# Tuning a minibinder against a Bacillota nucleotidyltransferase

The target is a predicted nucleotidyltransferase from Bacillota, or possibly one domain of it. Its binding site spans helices, strands and loops, and mixes hydrophobic patches with charged side chains.

Target sequence: MIKYVIIYMKDGDNMEIYKGYYSDKKYQFIYNIEDIKKIVKPIFDEYKVNHVLLFGSYARNEASLISDIDLCIIEPKIKSLKLFSLKGDLQKALSKDIDIFQISSIEIDSPIYKNIFSEGITIYDSKYNH

Starting minibinder, 82 residues: DEFAELDEAYEEIEDYTEEAGDAFQERYERWLRRELRRRAGASLRARFRYLRRATRHLDRLLARFAERYARAEARRARRRGR

The two are predicted to dock like this:
């Protein structure tokens, strides 16, 4: 959960609250998808991850300053210690909260499963760009 | 507590080895699939919110596991080196 609560801002109030809020770097910008791809590539290379989807607000082009980056590893299934370590490296590199999980944790053909694939954008593929 | 079953499973870990971490991962995945299935009547947004909370709870448990695993590995390495 985000400790900072952004509620009911007006134009002038937005600027003042933004400044107090902006002390935390993770709330000072919104990535475009191509920048995310560049930053995550060497990390997924190192971890031998082959296929990752971006989904959620970033994939829908609806991200806000407080939006998490939602990632789903499609391939391979990796061990939870490695996933924890990977999340840490991603958060450090992106300076954003990362929600990352594996497709193996989701029941095939469930509504969540279908939504991840229907709105997901490939942000990493070890077979390069394709 | 919505994550009590996971916390109980975590507390059953006695030896902090890679095998214990793998076994816990399998329990987590079965538990999560079951919990999402039980929420089939909830909105897609509510189910994603639950997935996010569960993912973050697992992260907290794995942070503790990783620390204890590292200490246990250091102890095992010292015994091998005498």
């Amino acid at each position: 959960m985000i400790k900072y609560v952004i509620i009911y801002m007006k134009d002038g109030d937005n600027m003042e609250i933004y400044k107090g809020y902006y002390s935390d770097k993770k709330y000072q910008f919104i990535y475009n998808i191509e920048d995310i791809k560049k930053i995550v590539k060497p990390i997924f290379d190192e971890y031998k991850v082959n296929h990752v989807l971006l989904f959620g607000s970033y994939a829908r082009n609806e991200a806000s300053l407080i939006s998490d980056i939602d990632l789903c590893i499609i391939e391979p299934k990796i061990k939870s210690l490695k996933l924890f370590s990977l999340k840490g490296d991603l958060q450090k590199a992106l300076s954003k909260d990362i929600d990352i999980f594996q497709i193996s944790s989701i029941e095939i053909d469930s509504p969540i499963y279908k939504n991840i694939f229907s709105e997901g954008i490939t942000i990493y593929d070890s077979k390069y760009n394709h | 507590d919505e994550f009590a079953e996971l916390d109980e499973a975590y507390e059953e870990i006695e030896d902090y080895t890679e095998e214990a971490g793998d076994a816990f991962q399998e329990r987590y995945e079965r538990w999560l699939r079951r919990e999402l299935r039980r929420r089939a009547g909830a909105s897609l947004r509510a189910r994603f919110r639950y997935l996010r909370r569960a993912t973050r709870h697992l992260d907290r448990l794995l942070a503790r596991f990783a620390e204890r695993y590292a200490r246990a590995e250091a102890r095992r390495a010292r015994r091998r080196g005498r």

The binder's second helix runs past target Lys77 to Ser80 and Ser104 to Glu107. Its third helix covers target Leu81, Phe84, Phe101 and Ile112, and forms salt bridges with target Asp68, Asp70, Lys87 and Asp99.

All structures and outcomes here come from computational prediction, not from laboratory measurement. Each trial mutates the current lead, meaning the best binder so far, and is judged against it.

## Trial 1: Leu36Ile

Predicted affinity for the Leu36Ile variant drops sharply. Leu36, in the binder's second helix, packs against target Ile112, whereas the variant has no reliable bound model. Isoleucine is just as hydrophobic but branches closer to the backbone, which may suit both the helix and this contact less well. The starting design remains the lead.

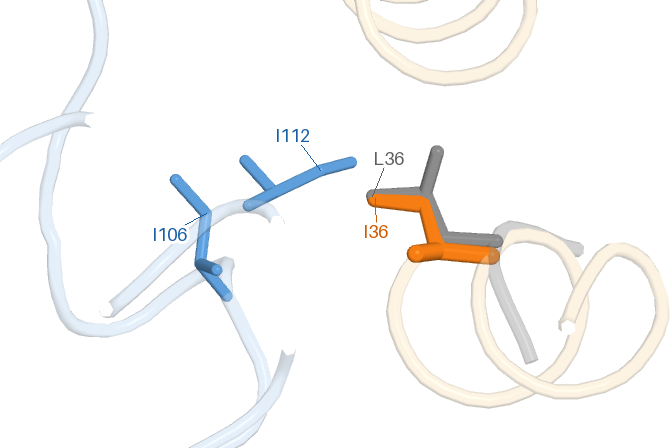
Leu36Ile near target Ile106 and Ile112, with the old side chain in gray, the new one in orange and target residues in blue. Dashes in these pictures mark polar contacts in a single prediction; only those that persist from model to model count as bonds in the text.

## Trial 2: Tyr28Phe

My read on Tyr28Phe is a probable loss in affinity. In the second helix, Tyr28 only grazes target Ser105, and without the hydroxyl the ring makes no consistent contact. Elsewhere, binder Leu51 loses its packing on target Ile106, while binder Asp22 gains a hydrogen bond to target Ser80. These mixed shifts do not clearly explain the decline, and Tyr28 stays.

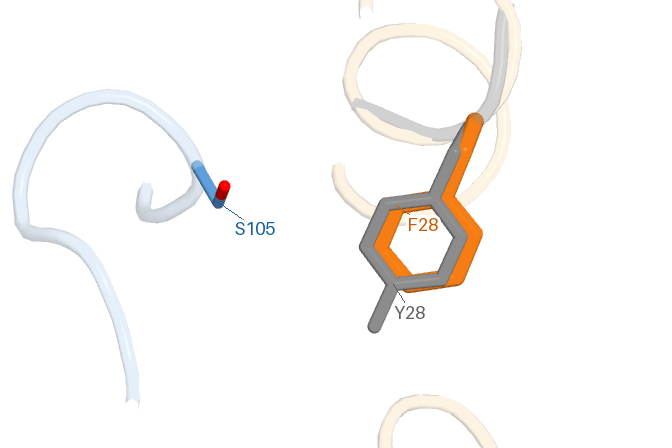
Tyr28Phe beside target Ser105.

## Trial 3: Arg47Tyr/Leu51Ile/Arg52Tyr

Arg47Tyr/Leu51Ile/Arg52Tyr likely disfavors complex formation strongly. In the lead's third helix, Arg47 rests on target Ile112, Leu51 packs on target Phe101 and Ile106, and Arg52 pairs with target Asp70 and Asp99. Tyrosine cannot replace those salt bridges, but any of the mutations could be responsible for the lack of a convincing complex. None is kept.

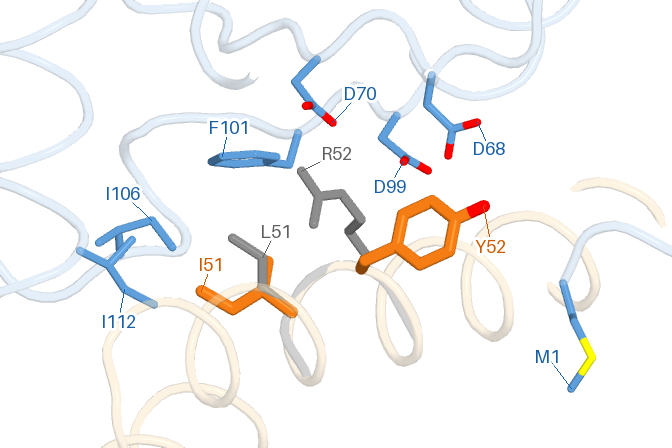
Arg52Tyr and Leu51Ile, overlaid on the lead's pose, near target Asp70, Asp99, Phe101 and Ile106.

## Trial 4: Leu62Ser

Should Leu62Ser be made, recognition of the target is predicted to deteriorate severely. Leu62 extends from the third helix onto target Ser80 and Phe84. Small, polar serine probably cannot reproduce leucine's fit against the aromatic ring, and no dependable binding arrangement emerges. The lead keeps Leu62.

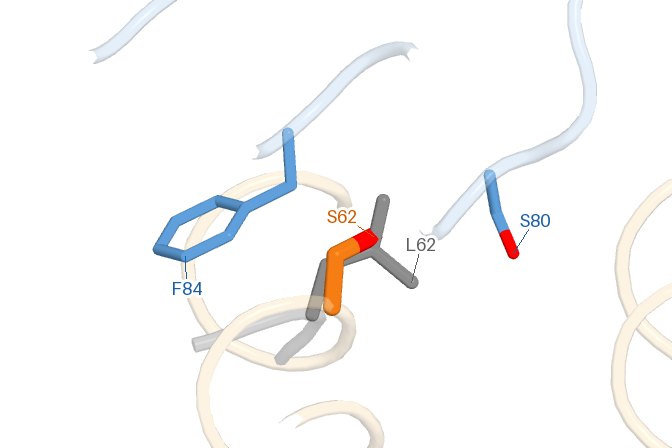
Leu62Ser near target Ser80 and Phe84.

## Trial 5: Glu29Tyr

Consider Glu29Tyr: relative to the current lead, its predicted affinity is greatly lowered. Glu29, in the second helix, forms a salt bridge with target Lys77 and hydrogen bonds with target Ser104 and Ser105. A bulky, neutral ring gives up the charge and may crowd this polar spot. The variant cannot be placed on the target with confidence and is discarded.

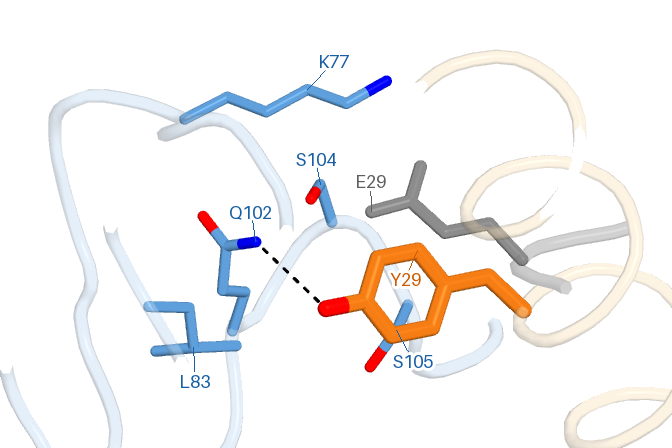
Glu29Tyr near target Lys77, Ser104 and Ser105.

## Trial 6: Leu62Ile

Carrying Leu62Ile, the modelled complex appears far less stable than the current lead's. Isoleucine preserves the size and hydrophobicity of the leucine that meets target Ser80 and Phe84, yet it gives no reliable pose. Together with the serine result, this suggests that leucine's particular shape or helix preference matters here. Leu62 stays.

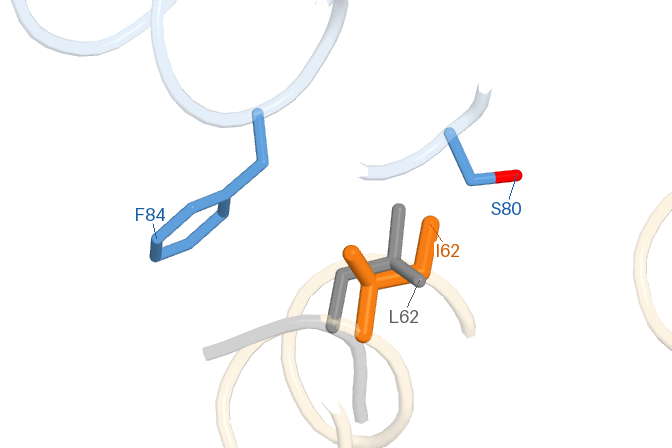
Leu62Ile near target Ser80 and Phe84.

## Trial 7: Gln25Leu

Predicted affinity for the Gln25Leu variant falls steeply. Gln25, in the second helix, hydrogen bonds to the backbone of target Ile78 and packs on target Lys79 and Ser80. Leucine cannot make that bond, which may matter in this particular background, though there is no trustworthy complex in which to check. The lead is unchanged.

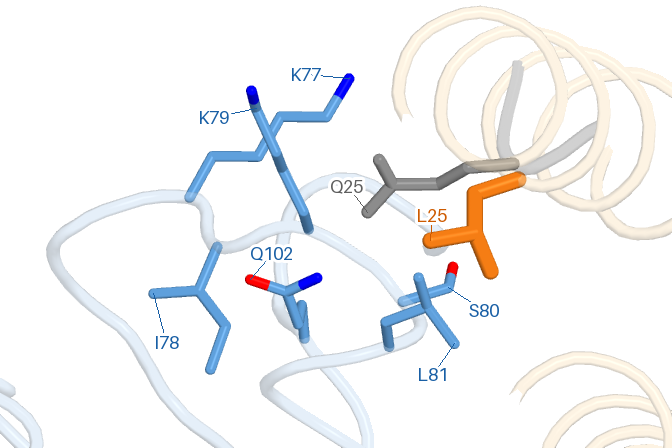
Gln25Leu, overlaid on the lead's pose, near target Ile78, Lys79 and Ser80.

## Trial 8: Ala63Leu

My read on Ala63Leu is that it probably costs a great deal of affinity. Ala63, in the third helix, sits against target Phe84. A larger hydrophobic group helps only where there is room, and the absence of a credible bound model suggests there is little here. Alanine is retained.

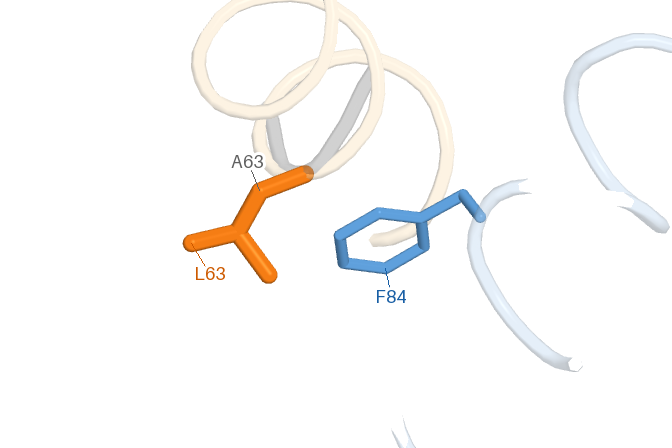
Ala63Leu, overlaid on the lead's pose, beside target Phe84.

## Trial 9: Glu29Asp/Leu32Lys/Leu51Glu

Glu29Asp/Leu32Lys/Leu51Glu likely works heavily against complex formation. Aspartate shortens the reach of binder Glu29 toward target Lys77, and lysine adds a charge where binder Leu32 brushes target Ser105. Glutamate puts another where binder Leu51 meets hydrophobic target Phe101 and Ile106. Each could contribute, but no clear pose survives and their effects cannot be separated. The set is dropped.

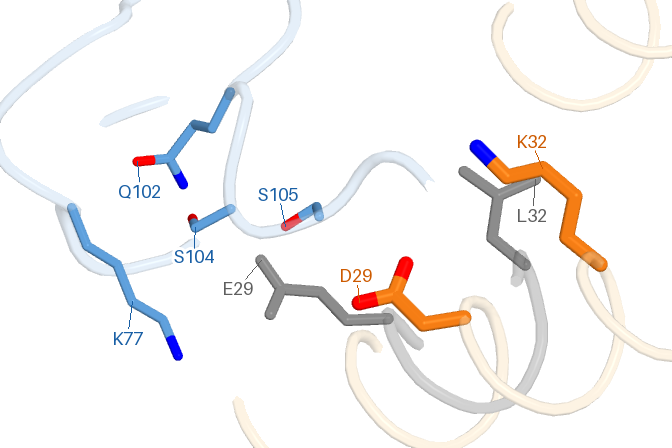
Glu29Asp and Leu32Lys near target Lys77, Gln102, Ser104 and Ser105.

## Trial 10: Leu44Phe/Arg47Lys/Arg56Lys

With Leu44Phe/Arg47Lys/Arg56Lys, recognition of the target is expected to deteriorate greatly. In the third helix, Leu44 packs on target Pro111, Ile112 and Asn115, Arg47 lies on target Ile112, and Arg56 pairs with target Asp68 and Asp99. The lysines preserve charge but lack arginine's broad hydrogen-bonding tip, and phenylalanine adds bulk. The variant finds no convincing fit, with no single mutation identifiable as the cause, so the lead stands.

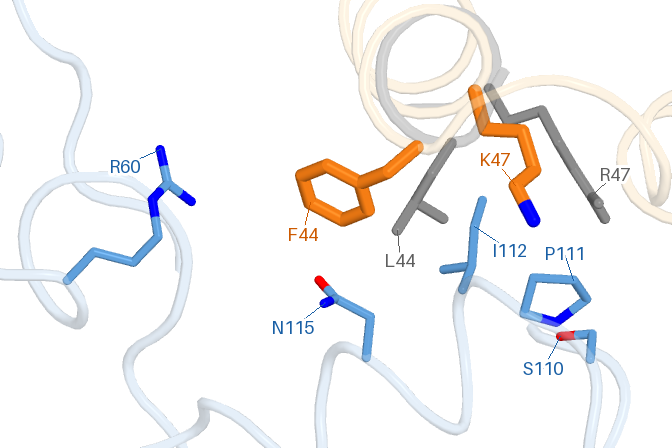
Leu44Phe and Arg47Lys, overlaid on the lead's pose, near target Pro111, Ile112 and Asn115.

## Trial 11: Arg47Gln

Consider Arg47Gln: its predicted affinity is raised relative to the current lead. Arg47 packs on target Ile112 without a salt bridge to the target, while glutamine makes only light contact with target Pro111 and Ile112. The contacts alone do not explain the gain, though a neutral side chain of this length may suit the nonpolar patch better. This variant becomes the lead.

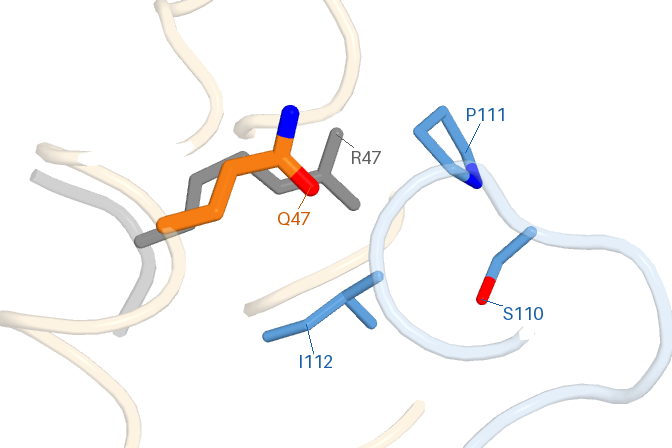
Arg47Gln near target Ser110, Pro111 and Ile112.

## Trial 12: Gln47Asn

Carrying Gln47Asn, the modelled complex appears less stable than the current lead's. Asparagine keeps the amide but is one carbon shorter, and it brushes target Ile112 without reaching target Pro111. Farther along the helix, binder Leu62 loses its packing on target Phe84. Neutrality alone seems insufficient at this position, and the lead keeps Gln47.

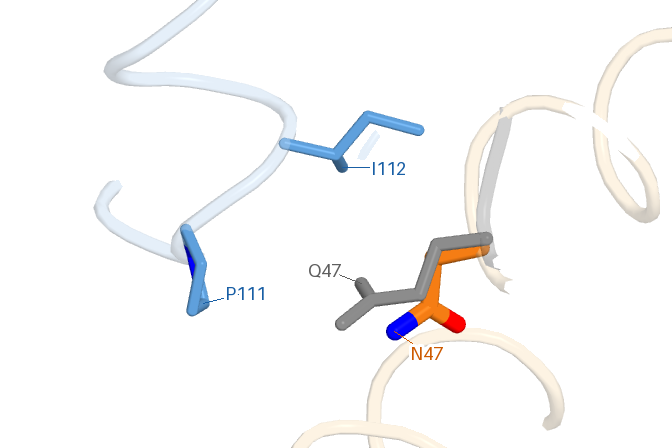
Gln47Asn near target Pro111 and Ile112.

## Trial 13: Leu44His

Predicted affinity for the Leu44His variant goes up. In the current lead, Leu44 packs on target Pro111 and Asn115. Histidine keeps that packing and adds a hydrogen bond to target Asn115, so a ring with polar atoms plausibly suits this partly polar surface.

Other contacts shift too. Binder Leu36 gains packing on target Ile106 and Ile112, and binder Leu32 on target Ser105. Binder Phe48 leaves target Asn115 and Ile116, and binder Glu29 loses its hydrogen bond to target Ser105. His44 joins Gln47 in the lead.

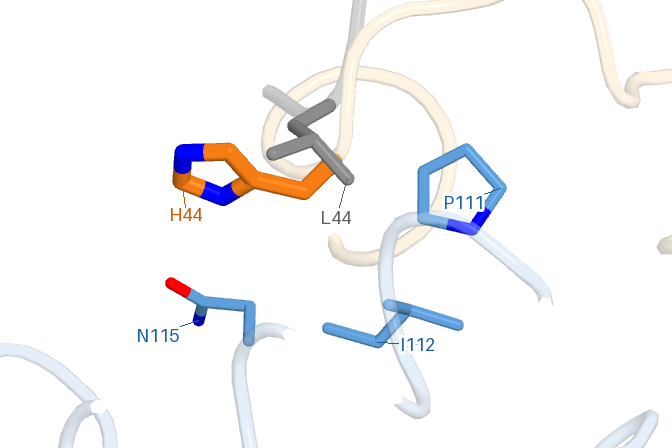
Leu44His near target Pro111, Ile112 and Asn115.

## Trial 14: Asp22Ser

My read on Asp22Ser is a probable large loss in affinity. Asp22, in the second helix, packs on target Lys79 and hydrogen bonds to both the backbone and side chain of target Ser80. Serine loses those bonds and scarcely reaches the lysine. Binder Glu18 picks up a salt bridge with target Lys79, apparently too little to compensate, and binder Leu32, Leu36 and Arg37 each lose some packing. Asp22 stays.

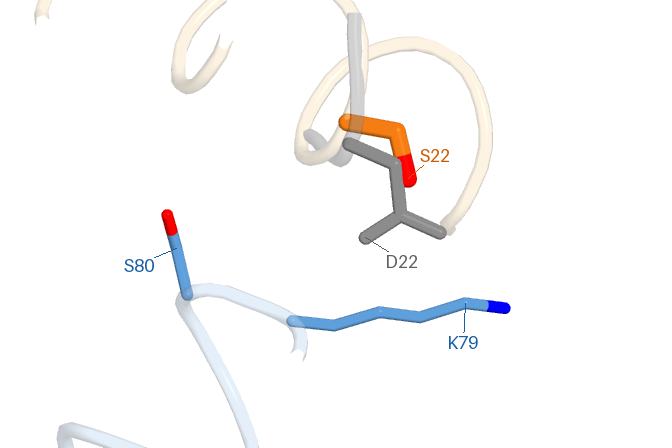
Asp22Ser near target Lys79 and Ser80.

## Trial 15: Gln25Leu/Leu32Ser/Tyr50Phe

Gln25Leu/Leu32Ser/Tyr50Phe likely favors complex formation. Binder Leu25 gives up glutamine's hydrogen bonds to the backbone of target Ile78 and Ser80, but keeps its packing on target Lys79 and Ser80 and extends it to target Leu83. Binder Ser32 still packs on target Ser105 and now hydrogen bonds to its backbone. Binder position 50 has no consistent target contact with either ring. Elsewhere, binder Glu29 gains a hydrogen bond to target Gln102, and binder Leu51 reaches target Ile112.

Gln25Leu alone was strongly unfavorable in the starting design, so its effect seems to depend on the surrounding sequence. No one mutation can take the credit, and all three enter the lead.

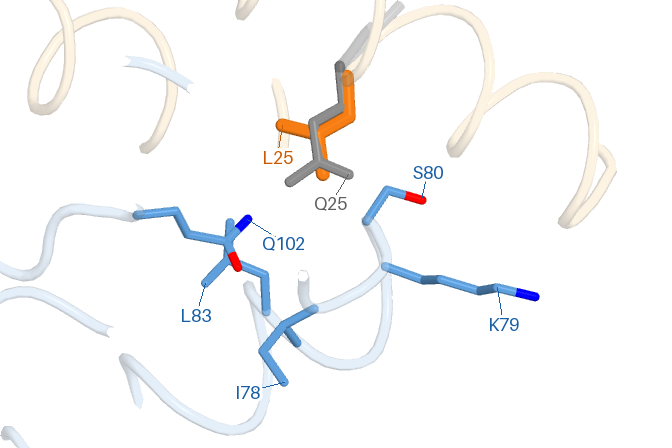
Gln25Leu near target Ile78, Lys79, Ser80 and Leu83.

## Trial 16: Asp59Glu

Should Asp59Glu be made, predicted recognition of the target deteriorates drastically. Asp59, in the third helix, packs against target Lys87 and forms a salt bridge with it. Glutamate has the same charge, but its extra carbon may misplace the carboxylate in a closely spaced pair. No reliable complex results, and Asp59 is retained.

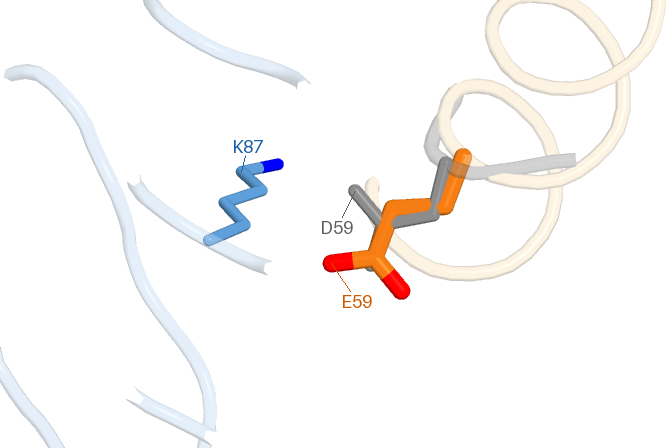
Asp59Glu, overlaid on the lead's pose, beside target Lys87.

## Trial 17: Leu25Thr/Glu29Ile/Ser32Met

Consider Leu25Thr/Glu29Ile/Ser32Met: predicted affinity is far lower than the current lead's. Along the second helix, threonine shortens the side chain that reaches target Leu83, isoleucine cannot pair with target Lys77 or hydrogen bond to target Gln102 and Ser104, and methionine removes the hydroxyl beside target Ser105. The lack of a credible pose echoes the other Glu29 variants, although this trial isolates no cause. The lead is unchanged.

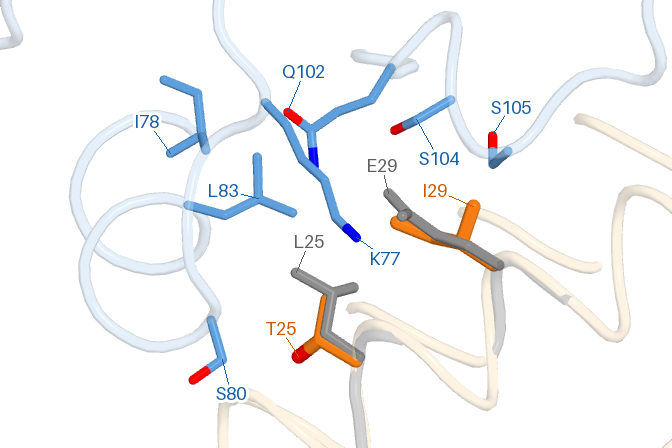
Glu29Ile and Leu25Thr, overlaid on the lead's pose, near target Lys77, Leu83, Gln102 and Ser104.

## Trial 18: Arg33Asn

Carrying Arg33Asn, the modelled complex appears much less stable than the current lead's. Arg33, in the second helix, hydrogen bonds to the backbone of target Ser104 and lies along target Ser105, Ile106 and Glu107. Asparagine is probably too short to span that stretch, and it lacks a positive charge near the glutamate. The variant has no dependable pose, so Arg33 stays.

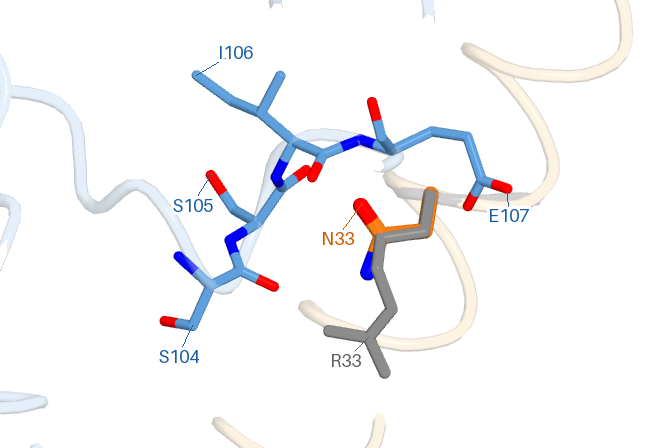
Arg33Asn, overlaid on the lead's pose, near target Ser104 to Glu107.

## The final design

The best design is the lead from trial 15, which carries Gln25Leu/Leu32Ser/Leu44His/Arg47Gln/Tyr50Phe. It has a confidently modelled interface and is predicted to bind far better than the start. In this final model, binder Gln47 hydrogen bonds to the backbone of target Ile112. Binder His44 still packs on target Pro111 and Asn115, although its earlier hydrogen bond is not seen.

Final sequence: DEFAELDEAYEEIEDYTEEAGDAFLERYERWSRRELRRRAGASHRAQFRFLRRATRHLDRLLARFAERYARAEARRARRRGR

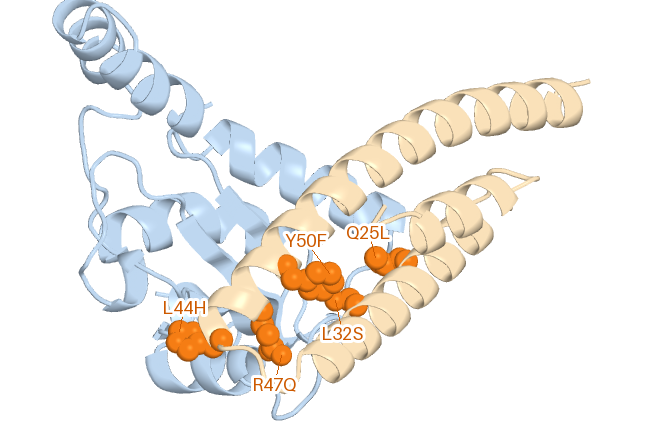
The final complex, with the target in pale blue, the binder in pale orange and side chains that differ from the start as orange spheres.

## What the target wants from a binder

On the second helix, the predictions favor Asp22 at target Ser80, Glu29 between target Lys77 and Ser104, and a long Arg33 across target Ser104 to Glu107. Leu25 and Ser32 are supported only in combination with Phe50, in a binder that already has His44 and Gln47.

At the hydrophobic patches, they favor precise shapes: binder Leu36 against target Ile106 and Ile112, and binder Leu62 and small Ala63 against target Phe84. Near target Pro111, they prefer the polar side chains of binder His44 and Gln47. Binder Phe48 and Leu51 also cover target Phe101, though neither is tested alone.

For charge pairing, they favor the short binder Asp59 opposite target Lys87. Binder Arg52 and Arg56 reach the target's aspartates, but are changed only in groups.

The predictions argue against shortening the polar anchors, adding bulk beside target Phe84, and assuming that similar residues are interchangeable. Leucine to isoleucine, aspartate to glutamate, glutamine to asparagine and tyrosine to phenylalanine each lower predicted affinity where they are tried alone.